A nanobody against a putative pterin-4-alpha-carbinolamine dehydratase

An aspartate on a helix of the target, the putative pterin-4-alpha-carbinolamine dehydratase of Colwellia psychrerythraea, anchored the starting nanobody's CDR3 loop through hydrogen bonds. Nothing described here was made or assayed, so all structures and changes in binding are predictions.

Target sequence: MTVQSNNKLASQVCEACHVDAPKVSDEELKELIGLIPDWVPQVRDNVMMLEREYKFKNYKLAWAFANKVSELAESEFHHPSILLEWGKVTVTWWTHSIGGLHKNDFICAAKTDQLGD

Starting nanobody: QVQLVESGGGSVQAGGSLRLSCAASGNTSSIKTMGWFRQAPGKEREGVAALSIKYGLTYYADSVKGRFTVSLDNAKNTVYLQMNSLKPEDTALYYCAAVDEDLFTTILEPEKWDYWGQGTQVTVSA

Here is the predicted structure of the unmutated complex.
């Protein structure tokens, strides 16, 4: 079964993630990544992450978007890396305490998508 | 029915380089992941490097990180393994592999892969 929209993820609230929480499995990842198709999984230093680049006409628009992502991170108490460049913002979600991906990362990726509307 | 044909193996001195090629043919449109495995005599087959076709994501065994690079030429349905700074420990039969599934954390586990080449020998002398 294919879950139909990132709206279902975006309506969820990030939950507390303790250091013993398991990383998402390959089966979970396959299902969840399908809900956020513009995000690309990647691995840096053996840590799996979710990454998306957002493009803008100029720096001021990119800056405004980066601020919205920062506000989202504070409201969810879950934080990405944000790379702000002229005309581009790169957002990368992962869960630091487990060194990999948790469902929260997918929830926050989906909420980030809604900010770029 | 996917067929995988490796080439580029051979003998080199330690510190040398080799480039392996693997051409895929047959019903290749369903392939989502390609990669390289190796088996030294008396050892189990182990994952070396793999590439997610959709995401362009590359994975490497710790023993080869920084020395080996996997890449894909979509136009030729060919995956490559560039092997630099070769060590005697890299001596093995190298297999190309493919699978119709996206793999992530299990991508270097041999049992997850469906299609296999016949292998090409790499021998690294001290």

Numbering runs sequentially along each chain, without an antibody scheme. The aspartate, target D26, lay near helical L29 and K30, while the binder's CDR2 rested on target strand residues V40 to V43. Each step made one substitution in the best design so far and was compared with that design.

The first step, E101->I, replaced a CDR3 glutamate that formed a salt bridge with target K30. Predicted affinity fell. The variant could not be placed reliably, perhaps because isoleucine offered the lysine no opposite charge.

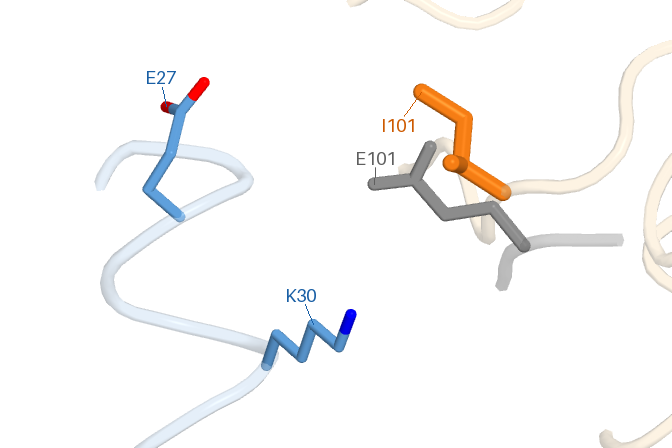
E101->I near target E27 and K30, with the old side chain gray, the new one orange and target residues blue. These views use one predicted model apiece and draw its polar contacts as dashes; the text counts only contacts that most of the models share.

In CDR2, Y55->M exchanged a tyrosine lying against target V40 and P41. Predicted binding was weaker. The binding mode became uncertain; a flexible chain may cover this nonpolar patch less well than a flat ring.

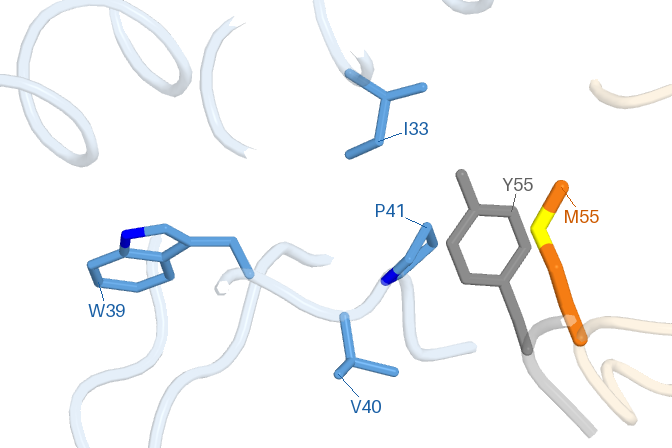
Y55->M beside target I33, W39, V40 and P41.

E101->T put a short polar residue in place of the glutamate paired with target K30. Predicted affinity fell, and no dependable pose emerged. Like isoleucine, threonine is uncharged, which suggests that the salt bridge mattered.

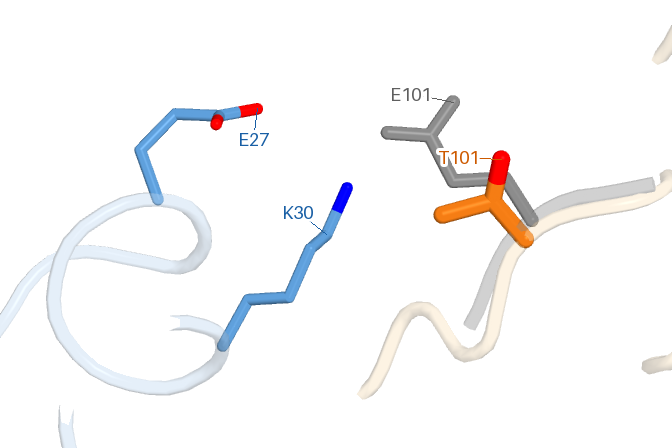
E101->T laid onto the earlier pose, near target E27 and K30.

L57->T changed a CDR2 leucine that touched target P41 and Q42. Predicted binding was much stronger, and this became the best design so far. Threonine still met Q42 and now hydrogen-bonded to the backbone of P41. Its hydroxyl probably satisfied an exposed backbone group on the strand, which leucine's side chain could not do.

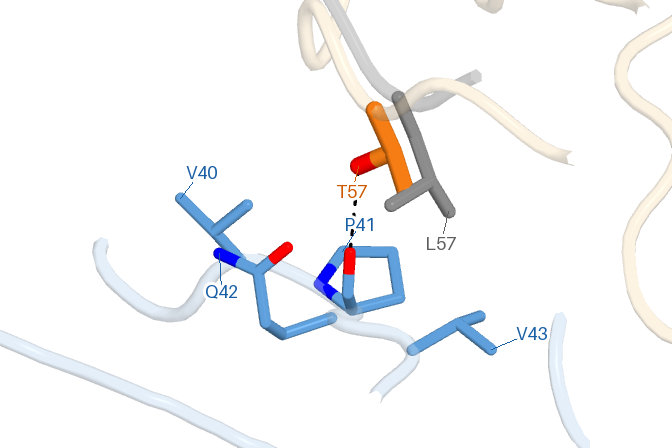
L57->T against target V40, P41, Q42 and V43.

With T57 carried forward, Y55->I replaced the ring on target V40 and P41 with a branched chain. Predicted affinity fell sharply. The pose was again unreliable, suggesting that hydrophobicity alone was insufficient here.

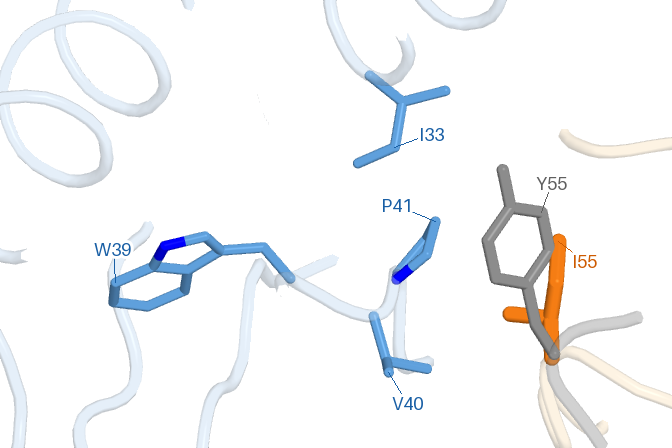
Y55->I beside target I33, W39, V40 and P41.

T105->I altered a CDR3 threonine that hydrogen-bonded to target D26 through both backbone and side chain. Predicted binding was far weaker. Isoleucine kept the backbone bond and touched target D26 and L29; elsewhere, binder T57 gained contact with target V43, while binder F104 lost target M48. The new contacts apparently could not repay the loss of the hydroxyl's bond and the M48 contact.

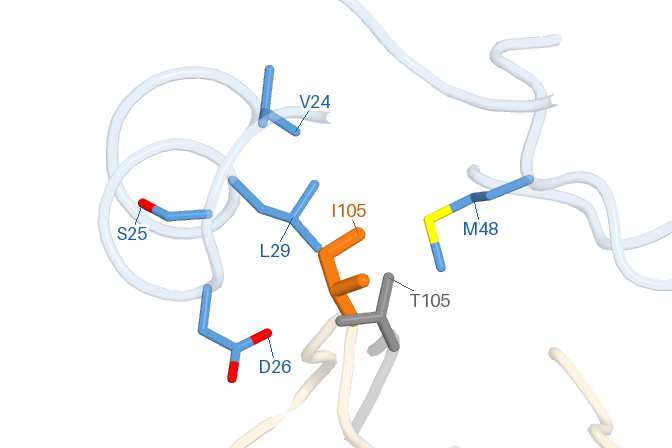
T105->I among target V24, D26, L29 and M48.

F104->W enlarged the CDR3 ring that sat among target D26, L29, K30, P41 and M48, its backbone bonded to D26. A large fall in predicted affinity followed. Tryptophan kept these contacts except K30. That small difference hardly explains the result, though the bigger ring may have fitted awkwardly.

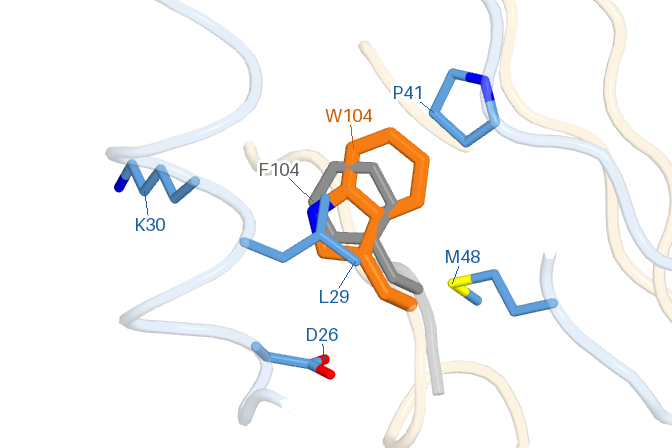
F104->W among target D26, L29, K30, P41 and M48.

T105->Y swapped the threonine bonded to target D26 for a large aromatic residue. Predicted affinity rose, making this the best design so far. Tyrosine kept the backbone bond to D26, lay against target K23, L29 and M48, and hydrogen-bonded to the backbone of target L101. Binder T57 also gained contact with target V43. The ring probably covered nonpolar surface while carrying its hydroxyl to a new partner.

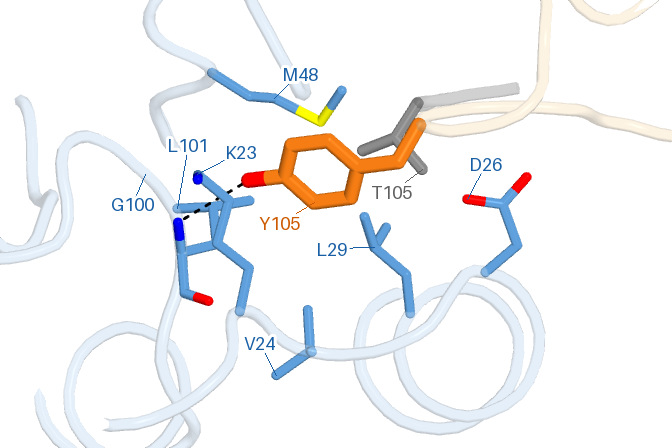
T105->Y among target K23, D26, L29, M48 and L101.

In the design now carrying T57 and Y105, Y105->F removed the hydroxyl that reached target L101. Predicted binding was much weaker. The ring retained target L29 and M48 and the backbone bond to D26, but touched V24 instead of K23. The L101 bond vanished, as did one between binder framework D62 and target N46. Since only the hydroxyl differed, it likely helped fix both the ring and the wider pose.

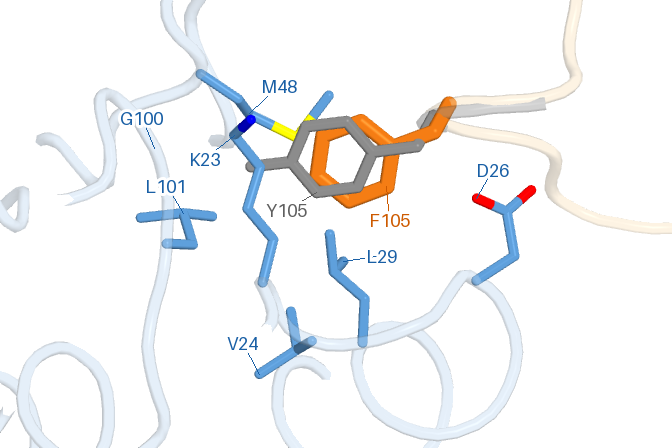
Y105->F among target K23, V24, D26, L29, M48 and L101.

F104->E introduced an acid where the ring met target D26, L29, K30, P41 and M48. Predicted affinity fell steeply. No trustworthy pose was found, plausibly because a carboxylate suited neither the nonpolar surface nor the nearby D26.

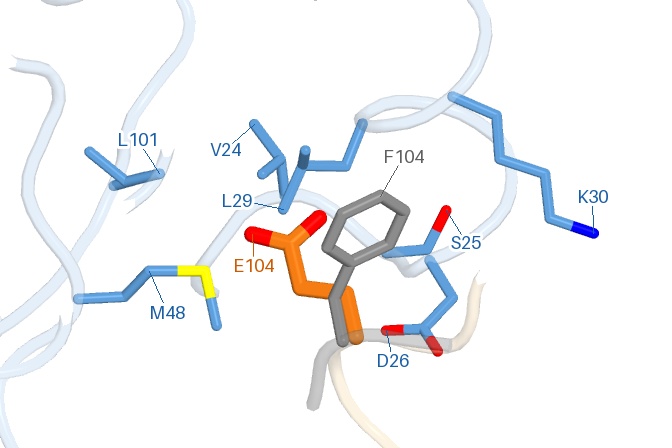
F104->E laid onto the earlier pose, near target D26, L29, K30 and M48.

T106->D changed a CDR3 threonine that rested on target D26 and bonded to it through backbone and side chain. Predicted binding was weaker. Aspartate kept the backbone bond and the contact, but lost the side-chain bond and brought negative charge near target D26 and E27. Its short chain may have left little room to escape repulsion.

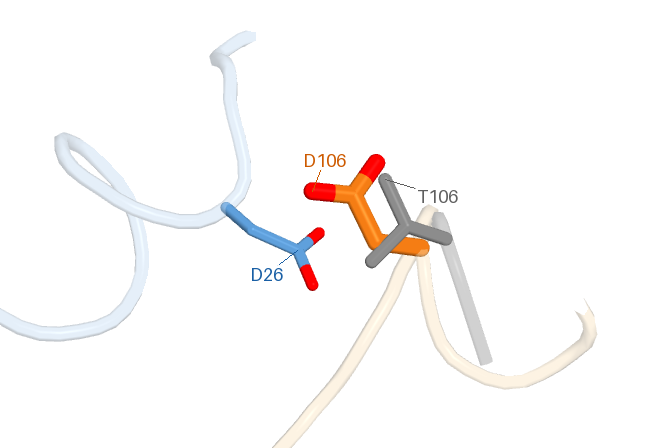
T106->D next to target D26.

Y55->S shrank the tyrosine covering target V40 and P41 to a small polar residue. The fall in predicted affinity was large, and the variant's placement was uncertain. A hydroxyl without the ring presumably left the patch bare.

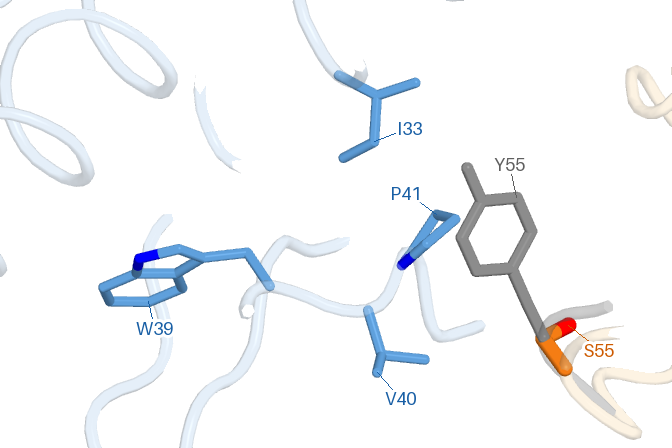
Y55->S laid onto the earlier pose, beside target I33, W39, V40 and P41.

T106->I replaced the threonine bonded to target D26 with a nonpolar branched residue. Predicted binding was far weaker. Isoleucine made no consistent contact with the target, and binder framework K65 lost its hydrogen bond to target N46. A hydrophobic group beside the aspartate may have displaced the loop.

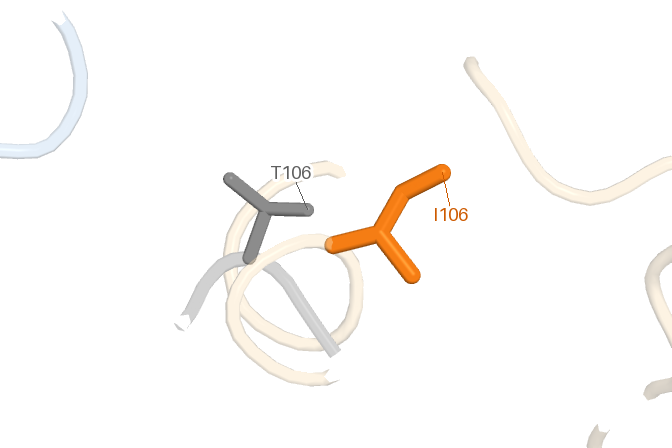
T106->I with the old binder laid onto the new pose, and no target residue close enough to draw.

T106->E tried a longer acid in place of the threonine on target D26. Predicted affinity was essentially unchanged, and T106 stayed. Glutamate touched D26 and kept the backbone bond, with its charge near target D26 and E27. These contacts resembled aspartate's and do not explain the difference, although a longer chain might ease the repulsion.

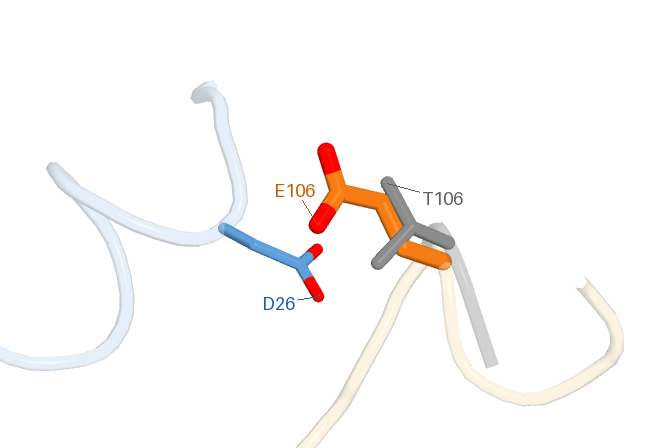
T106->E next to target D26.

F104->I substituted a smaller aliphatic group for the ring among target D26, L29, K30, P41 and M48. Predicted affinity fell heavily. The pose could not be established. Together with tryptophan and glutamate, this pointed to a need for phenylalanine's particular size and shape.

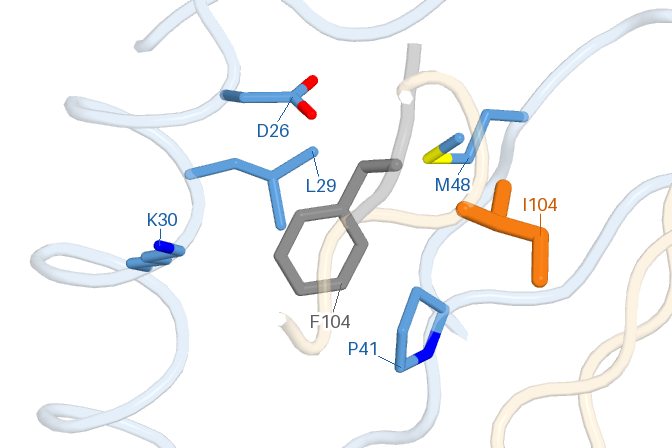
F104->I laid onto the earlier pose, among target D26, L29, K30, P41 and M48.

Y105->R placed a positive charge where tyrosine touched target K23, L29 and M48 and bonded to L101. Predicted binding was weaker. Arginine kept the backbone bond to target D26 and lay against the like-charged K23, but lost L29, M48 and L101. Those losses and the repulsion could both have contributed.

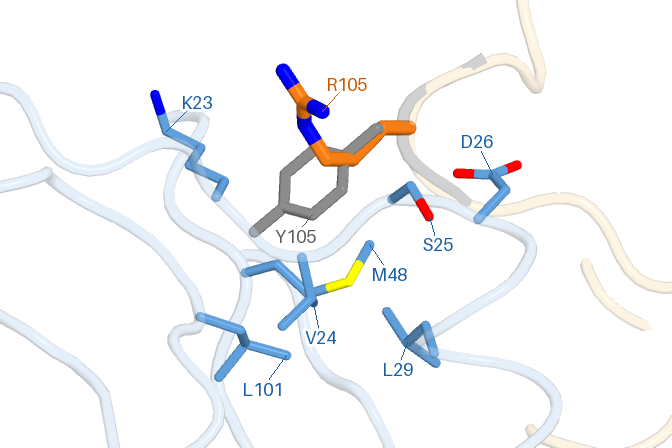
Y105->R among target K23, D26, L29, M48 and L101.

Y105->Q offered a neutral amide in place of the ring spanning target K23, L29, M48 and L101. Predicted affinity fell a long way. Glutamine kept the backbone bond to target D26 and bonded to the backbone of V24, but lost the ring's contacts and the L101 bond. A polar tip without the ring was apparently insufficient, though the contacts do not show why it fared worse than arginine.

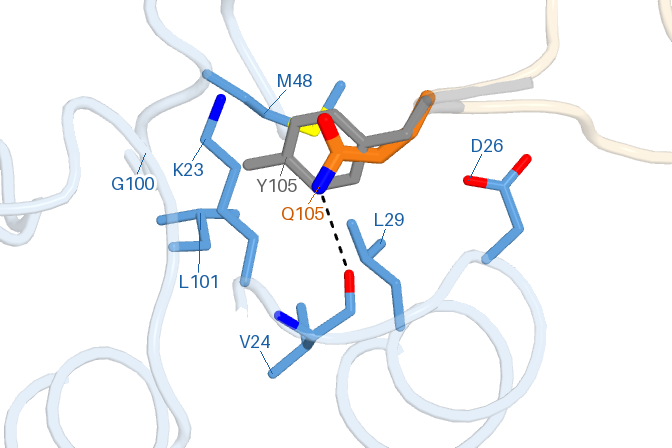
Y105->Q among target K23, V24, D26, L29, M48 and L101.

The best design overall carried L57->T + T105->Y. Its predicted binding was much stronger than the starting nanobody's, and its interface was modelled with confidence.

Final nanobody: QVQLVESGGGSVQAGGSLRLSCAASGNTSSIKTMGWFRQAPGKEREGVAALSIKYGTTYYADSVKGRFTVSLDNAKNTVYLQMNSLKPEDTALYYCAAVDEDLFYTILEPEKWDYWGQGTQVTVSA

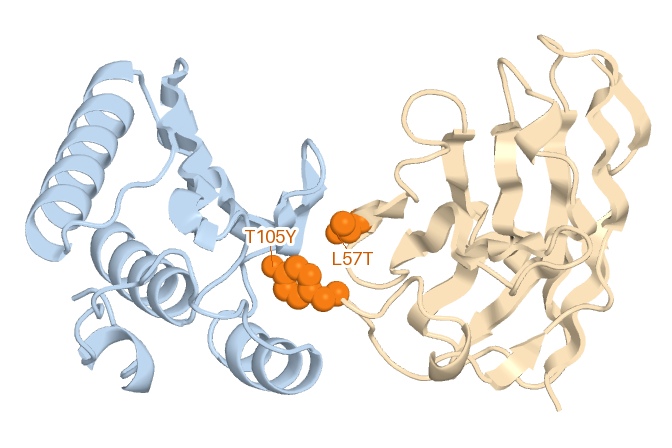
The final complex, with the target pale blue, the binder pale orange and the side chains from L57->T + T105->Y as orange spheres.

For this target, the predictions favored a CDR3 whose backbone at binder positions 104 to 106 bonds to target D26. They favored phenylalanine at 104, between target L29, P41 and M48, and tyrosine at 105, its ring on L29 and M48 and its hydroxyl reaching the L101 backbone. Threonine suited binder position 106, where glutamate was tolerated, and glutamate at 101 paired with target K30. In CDR2, they favored tyrosine at 55 over target V40 and P41, and a small hydroxyl-bearing residue at 57 for the P41 backbone. Binder Y59, on target V43 and M48, and framework D62 and K65, bonded to target N46, also contributed contacts but were never varied.

The predictions argued against removing the charge at binder position 101, losing the ring at 55, resizing or charging the residue at 104, giving up either the ring or the hydroxyl of Y105, and placing aspartate or isoleucine at 106.